The target is a DUF1540 domain-containing protein from Clostridium.

Target sequence: MPNLMCNVTTCGHNKNSLCCKDGIQVGGSQAFVSETTCCESFIEKTKEFLNSAEEPKAAMPVNCEAVNCVYNELGMCGAESISIAGGPVSSVSKTECNTFVPKF

Starting minibinder: NNKAEELGMSEAEHRRLYERLRRVIKVLLEYYGIKTEKELEEHIAKGGEIIINMYKNLLEYFSEEEVERAFREALEEINQ

Co-folded model of the target and the binder:
């Protein structure tokens, strides 16, 4: 199960470049490049999230639809670490798994 | 219906895939603190999104009996 870093600071689950979920879903079943993957667990941060008691986590299970990624093992990510990228975006489609490597 | 044949893989390849499956399941069960079948059922009843999605994906590679056996074997390893 990978270590997870995330620079999507607009996600409600993001705290200090970590994720507060206990597992995420990565989309991109047709992906051949990182940009066509996404973090489907993204939710836009609201003012209500500022009062969240969620704890950030260093690592968690990752489901991944990107079957073309070398790290995809039976729909789970087997990488040692991954990075979710996109910066301060407002939609799922602007996020990506920056660690994606095509099997070609 | 033989899943290895449906997938176009040898039995040896499918067996190696099964061994990886058992290790992945064990890691997930340990992460969520699941030590018994009752706890697994409770986890799924509360949402259990990652485990539910993994189970669904595994049915493309294994029979339901094989997946259920892999979960049972992983729980046994945790509780030795």
């Amino acid at each position: 199960m990978p270590n997870l870093m995330c620079n999507v600071t607009t996600c409600g689950h993001n705290k200090n470049s970590l994720c507060c979920k206990d597992g995420i879903q990565v989309g991109g079943s047709q992906a051949f490049v990182s940009e066509t993957t996404c973090c489907e667990s993204f939710i836009e941060k609201t003012k209500e999230f500022l009062n969240s008691a969620e704890e950030p986590k260093a690592a968690m299970p990752v489901n991944c639809e990107a079957v073309n990624c070398v790290y995809n093992e039976l729909g789970m990510c087997g990488a040692e670490s991954i990075s979710i990228a996109g910066g301060p975006v407002s939609s799922v489609s602007k996020t990506e798994c920056n660690t994606f490597v095509p099997k070609f | 219906n033989n899943k290895a044949e449906e997938l176009g893989m040898s039995e040896a390849e499918h067996r190696r895939l099964y061994e990886r499956l058992r290790r992945v399941i064990k890691v997930l069960l340990e992460y969520y603190g699941i030590k018994t079948e009752k706890e697994l059922e409770e986890h799924i009843a509360k949402g259990g999104e990652i485990i539910i999605n993994m189970y669904k994906n595994l049915l493309e590679y294994f029979s339901e009996e094989e997946v259920e056996r892999a979960f049972r074997e992983a729980l046994e390893e945790i509780n030795q």

All structures and effects on binding here are a prediction model's estimates, presumably reasonable but never measured.

The first variant changes the binder's tyrosine 32 to methionine, isoleucine 50 to tyrosine and tyrosine 61 to valine. Originally, Tyr32 meets target Asp22 and Pro61, Ile50 nestles among target Gly23, Ile24, Asn63 and Met76, and Tyr61 rests on target Leu74. Predicted binding falls far below that of the starting design, which remains the incumbent. The model cannot place the variant reliably, and no single edit can be blamed.

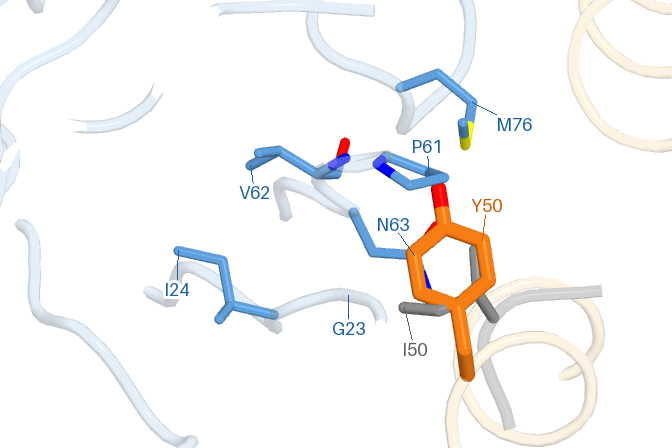
Isoleucine 50 to tyrosine near target Gly23, Asn63 and Met76, with the old side chain gray, the new orange and target residues blue. Dashes in these pictures mark polar contacts in a single prediction; the description keeps to bonds found in a majority of the models.

Next come tyrosine 32 to serine and leucine 58 to alanine. Binder Tyr32 hydrogen-bonds to the backbone of target Asp22, while binder Leu58 touches target Leu74. Binding drops sharply, per the model. No dependable complex emerges, perhaps because both replacements are too short to reach those partners.

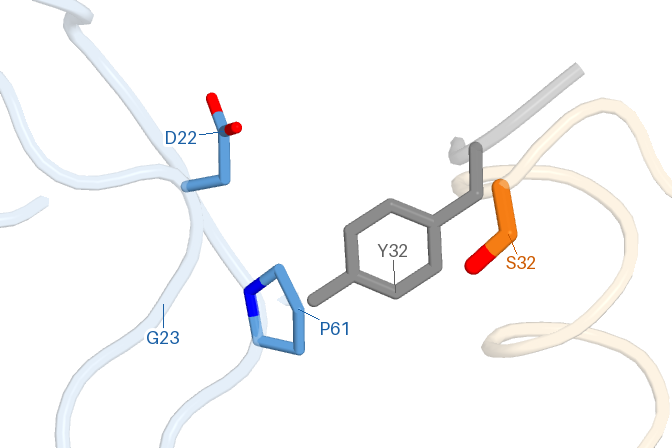
Tyrosine 32 to serine beside target Asp22, Gly23 and Pro61.

Consider leucine 21 to histidine with glutamate 64 to proline. Binder Leu21 only grazes target Leu74, and binder Glu64, in helix 5, has no lasting target contact. The predicted interaction loses much of the incumbent's strength. Its geometry is uncertain, and the old contacts do not explain the loss. Proline in a helix, or a polar ring replacing leucine, might disturb the binder's own fold.

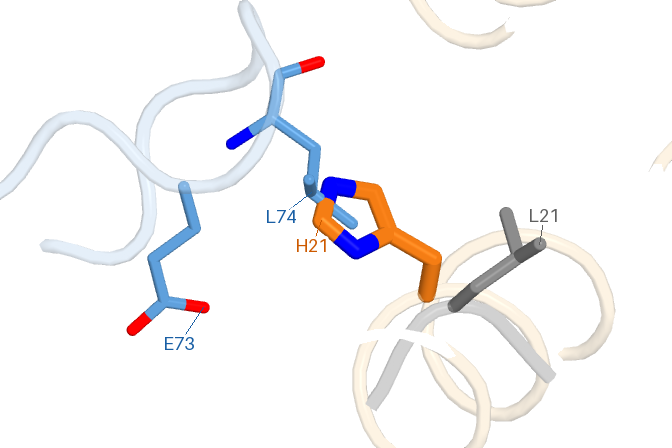
Leucine 21 to histidine, overlaid on the incumbent's pose near target Glu73 and Leu74.

Another variant combines leucine 17 to valine, leucine 28 to arginine and isoleucine 50 to leucine. Binder Leu17 touches target Leu74, while binder Leu28 touches target Pro61 and shares target Met76 with Ile50. The model suggests that these edits loosen binding. The placement is unreliable, but a charge against nonpolar Pro61 and Met76 is one plausible cost.

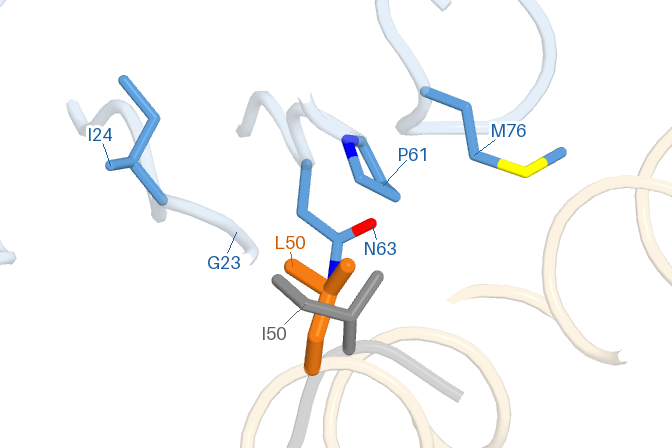
Isoleucine 50 to leucine among target Gly23, Pro61, Asn63 and Met76.

Asparagine 53 to histidine alters a residue on binder helix 4 that hydrogen-bonds to target Gln25 and Asn63. This variant's predicted binding parallels the incumbent's, and the edit is not kept. His53 loses the bond to Asn63 but both bonds to and lies against Gln25, so ring packing may offset the loss.

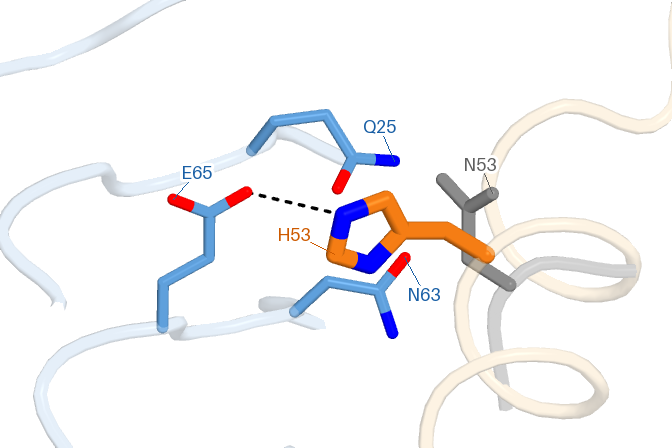
Asparagine 53 to histidine near target Gln25, Asn63 and Glu65.

Now take leucine 28 to tyrosine, isoleucine 50 to methionine and tyrosine 61 to arginine. Binder Leu28 and Ile50 both contact target Met76, and binder Tyr61 contacts target Leu74. Computed binding drops. With no trustworthy arrangement to inspect, we can only suspect crowding near Met76 or a poor match between arginine and Leu74.

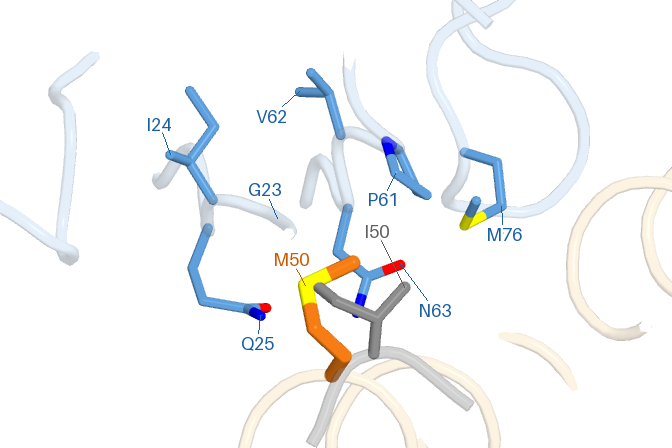
Isoleucine 50 to methionine near target Gly23, Ile24, Asn63 and Met76.

Isoleucine 50 to lysine changes only the binder residue lying against target Gly23, Ile24, Asn63 and Met76. The modeled interaction is far weaker than the incumbent's. No clear binding mode appears, plausibly because burying a charge here strips away its water without supplying a partner.

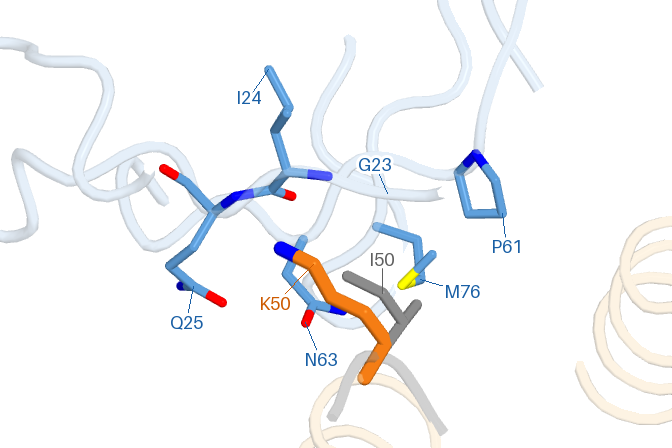
Isoleucine 50 to lysine, overlaid on the incumbent's pose near target Gly23, Asn63 and Met76.

Isoleucine 50 to asparagine puts a neutral amide among those same target residues. The model suggests that this greatly loosens binding. The placement is again uncertain. Since a neutral replacement also fares badly, the site probably needs isoleucine's nonpolar surface and shape.

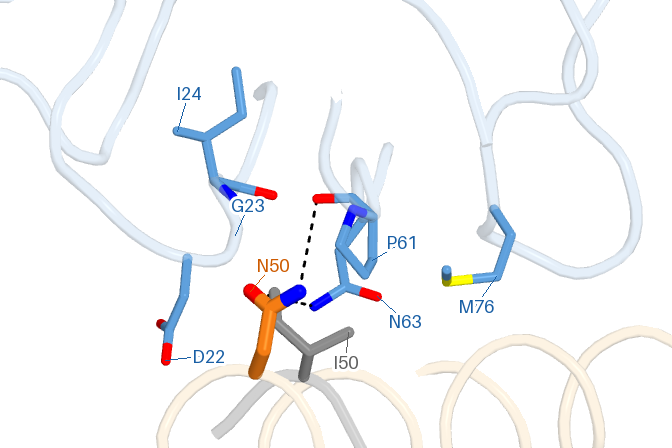
Isoleucine 50 to asparagine near target Gly23, Ile24, Asn63 and Met76.

Methionine 54 to phenylalanine edits a residue on binder helix 4 that touches target Met76. The variant outperforms the incumbent in predicted binding and takes its place. Phe54 keeps the Met76 contact and also reaches target Leu74. A broad, rigid ring likely covers these neighboring nonpolar side chains better than flexible methionine does.

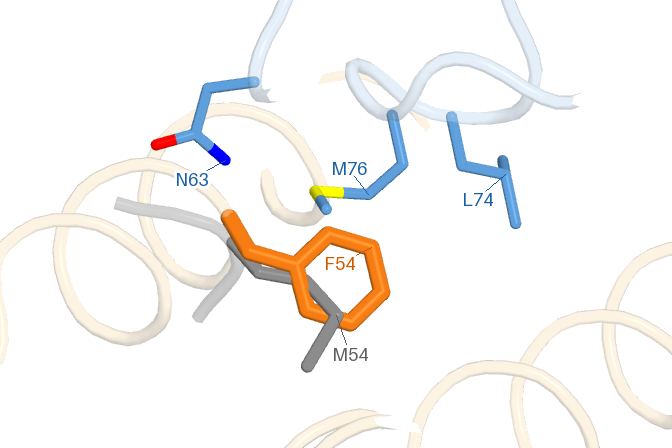
Methionine 54 to phenylalanine beside target Asn63, Leu74 and Met76.

On this background come leucine 28 to valine, tyrosine 32 to leucine and leucine 58 to phenylalanine. Binder Leu28 and Tyr32 share target Pro61, and binder Leu58 meets target Leu74. Binding falls steeply, per the model. The complex is poorly defined, though leucine certainly cannot supply Tyr32's side-chain hydrogen bond to target Asp22, which may contribute.

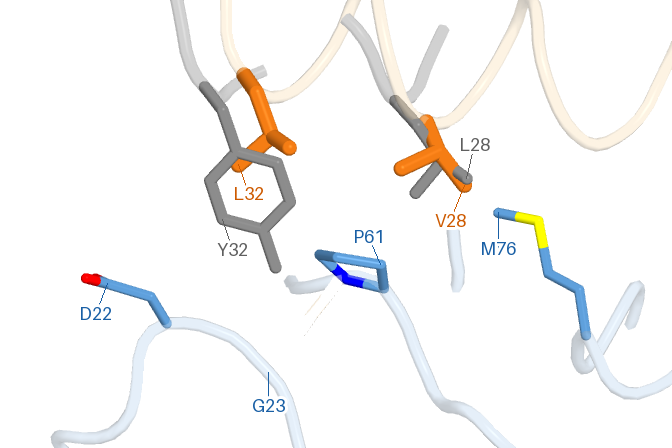
Tyrosine 32 to leucine and leucine 28 to valine near target Asp22, Pro61 and Met76.

Isoleucine 50 to alanine is paired with phenylalanine 54 to tryptophan. Both original binder residues touch target Met76, with Ile50 extending to target Gly23, Ile24 and Asn63, and Phe54 to target Leu74. The computed interaction weakens greatly. Ala50 retains only a backbone hydrogen bond to Asn63. Trp54 bonds to the Leu74 backbone and lies against target Gly75 and Met76, while binder Leu28 picks up target Met1. Lost packing at position 50 may outweigh these gains, although tryptophan's own effect is not isolated.

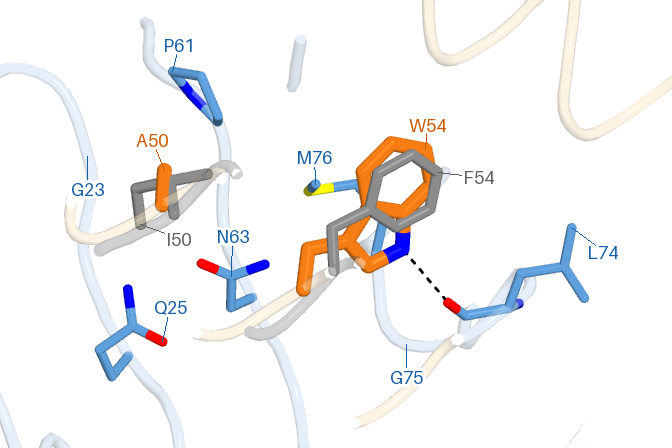
Isoleucine 50 to alanine and phenylalanine 54 to tryptophan near target Asn63, Leu74, Gly75 and Met76.

The next edits are leucine 28 to phenylalanine, asparagine 53 to aspartate and phenylalanine 54 to aspartate. On the target, the old residues respectively contact Pro61 and Met76, Gln25 and Asn63, and Leu74 and Met76. Modeling suggests much looser binding. It offers no firm geometry, but a carboxylate probably suits Leu74 and Met76 far less than an aromatic ring does.

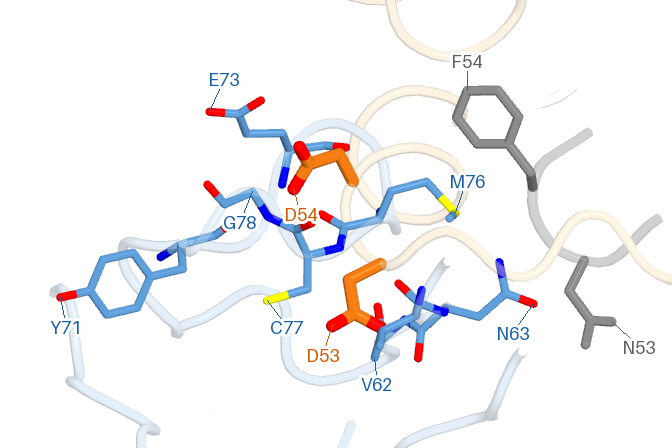
Phenylalanine 54 and asparagine 53 each to aspartate, overlaid on the incumbent's pose near target Asn63, Glu73 and Met76.

Leucine 21 to alanine comes with phenylalanine 54 to tyrosine. Binder Leu21 skims target Leu74, while binder Phe54 covers target Leu74 and Met76. Predicted binding surpasses the incumbent's, and both edits carry forward. Ala21 makes no persistent target contact, Tyr54 keeps both partners, and binder Ile50 gains target Pro61. A small repacking may be responsible, but neither edit can be credited alone.

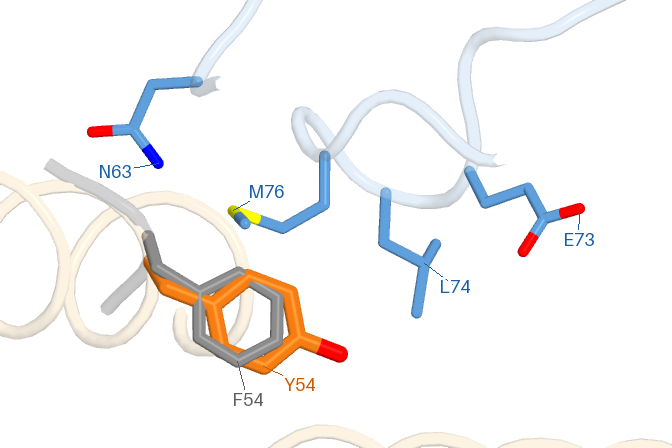
Phenylalanine 54 to tyrosine beside target Asn63, Glu73, Leu74 and Met76.

Now consider asparagine 53 to alanine and leucine 58 to isoleucine. Binder Asn53 bonds to target Gln25 and Asn63, while binder Leu58 by now only brushes target Leu74. Modeled binding drops sharply. Ala53 touches Asn63 without either hydrogen bond, Ile58 stays marginal, and binder Ile50 loses target Pro61, Asn63 and Met76. Binder Val24 gains packing against Met76, and binder Glu49 gains a salt bridge to target Lys21 and a backbone hydrogen bond to Gln25. These apparently cannot replace the central contacts.

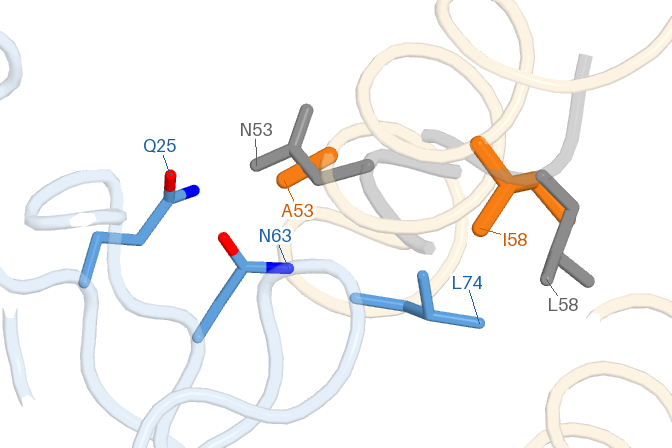
Asparagine 53 to alanine and leucine 58 to isoleucine near target Gln25, Asn63 and Leu74.

Another variant carries asparagine 2 to glutamate, isoleucine 50 to valine and leucine 58 to alanine. In the binder, loop residue Asn2 has no stable target partner, Ile50 meets target Gly23, Pro61, Asn63 and Met76, and Leu58 grazes target Leu74. The predicted interaction loses a great deal of strength. Neither Glu2 nor Ala58 holds a target contact, and Val50 loses Pro61 while gaining a backbone hydrogen bond to Asn63. Shortening two nonpolar side chains may leave the interface underfilled.

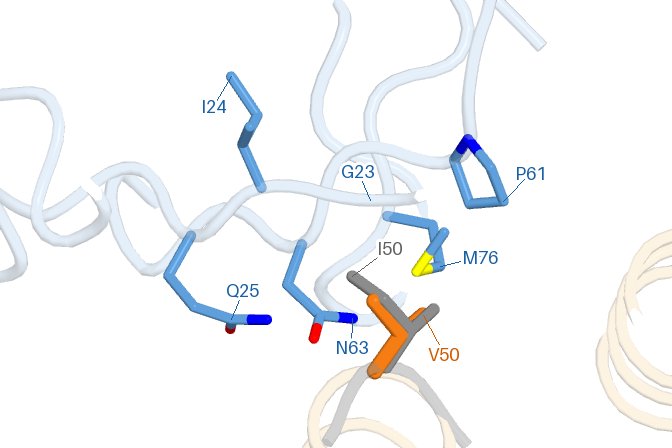
Isoleucine 50 to valine among target Gly23, Pro61, Asn63 and Met76.

Binder helix 2 receives arginine 20 to aspartate, valine 24 to isoleucine and tyrosine 32 to histidine. Arg20 forms a salt bridge with target Glu73, Val24 skims target Met76, and Tyr32 holds target Asp22 and Pro61. The modeled complex suggests far looser binding. Asp20 loses the bridge and merely brushes target Leu74, His32 scarcely reaches its partners, and Ile24 presses against Glu73 and Met76. Binder Tyr54 and Asn57 gain target Gly75, but binder Ile50 and Asn53 lose target Asn63, and Ile50 also loses Met76. The binder may shift once its polar anchors are gone.

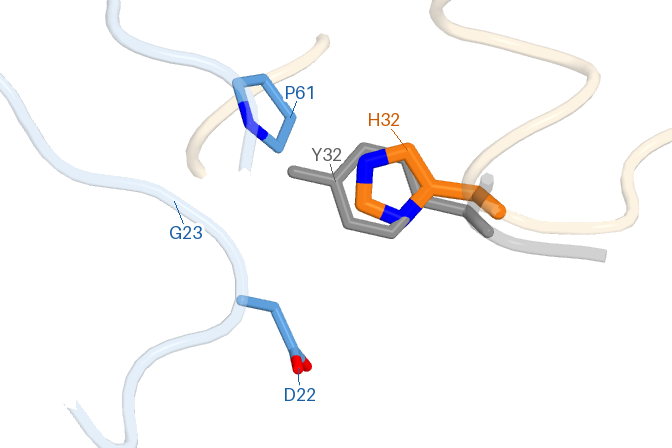
Tyrosine 32 to histidine beside target Asp22, Gly23 and Pro61.

On the same helix, take leucine 28 to tryptophan, tyrosine 31 to methionine and tyrosine 32 to valine. All the old residues touch target Pro61. Binder Tyr31 also meets target Met1, Asp22 and Met60, and hydrogen-bonds to the backbone of target Ala59. The variant greatly underperforms the incumbent in predicted binding. Its position is unresolved, and losing both tyrosines' rings and hydroxyls is a plausible cause.

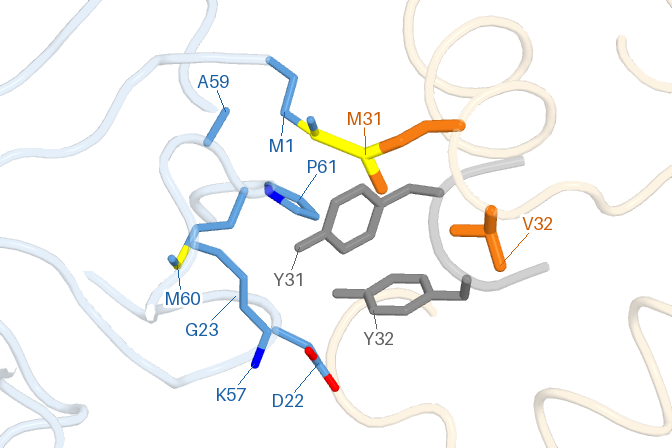
Tyrosine 31 to methionine and tyrosine 32 to valine near target Met1, Asp22, Ala59, Met60 and Pro61.

Next are valine 24 to isoleucine, valine 27 to lysine and tyrosine 54 to phenylalanine. Binder Val24 and Val27 lightly touch target Met76 and Met1 respectively, and binder Tyr54 covers target Leu74 and Met76. Binding rises, per the model, and this variant becomes the incumbent. Ile24 now sits against Met76, Lys27 stays peripheral, and Phe54 keeps both partners. Isoleucine's extra carbon may fill a gap, but the edit is not isolated, and it also appeared in the much poorer variant with Asp20 and His32.

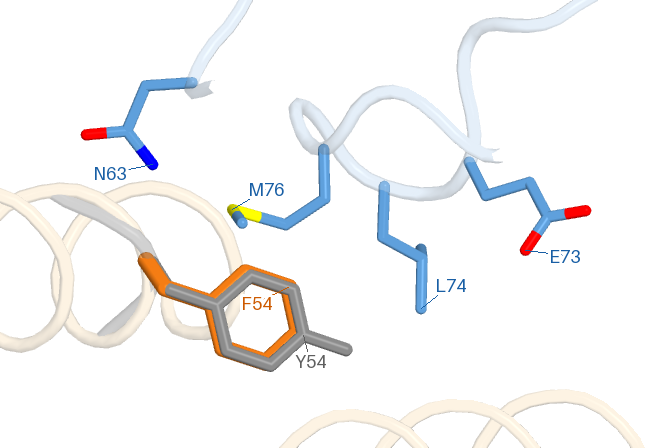
Tyrosine 54 to phenylalanine beside target Asn63, Glu73, Leu74 and Met76.

This incumbent is the best design overall, with a confidently modeled interface and predicted binding far better than the start's. Its net edits are leucine 21 to alanine, valine 24 to isoleucine, valine 27 to lysine and methionine 54 to phenylalanine.

Final sequence: NNKAEELGMSEAEHRRLYERARRIIKKLLEYYGIKTEKELEEHIAKGGEIIINFYKNLLEYFSEEEVERAFREALEEINQ

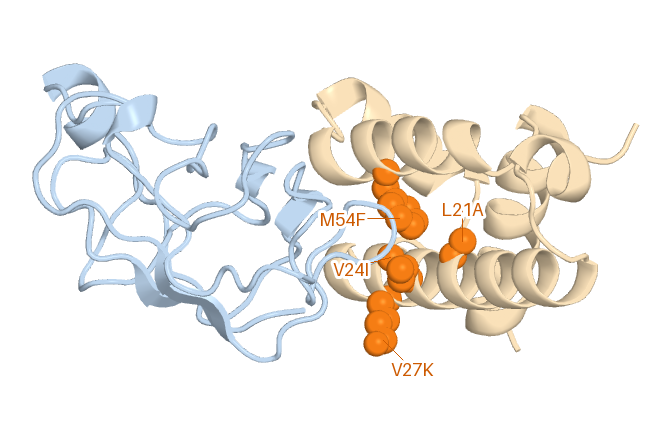
The final complex, with the target pale blue, the binder pale orange and side chains that differ from the start as orange spheres.

The predictions favor a binder whose helices 2 and 4 cover target Pro61, Leu74 and Met76 with fitted nonpolar side chains. Binder position 50 favors isoleucine: lysine and asparagine are each very costly alone, and every combination replacing it also fares worse. Position 54 favors an aromatic ring spanning Leu74 and Met76, with the clearest evidence for phenylalanine. Binder Leu17, Ile24, Leu28, Leu58 and Tyr61 complete this surface.

Around it, the predictions favor binder Tyr31 and Tyr32, which combine ring packing with hydrogen bonds to the backbone of target Ala59 and Asp22, although neither was edited alone. Binder position 53 accepts asparagine or histidine, both able to hydrogen-bond to target Gln25. They disfavor polar side chains at position 50 and, on the less direct evidence of combined edits, charges at 28 or 54, shorter side chains at 50 or 58, and removal of those hydrogen-bonding groups.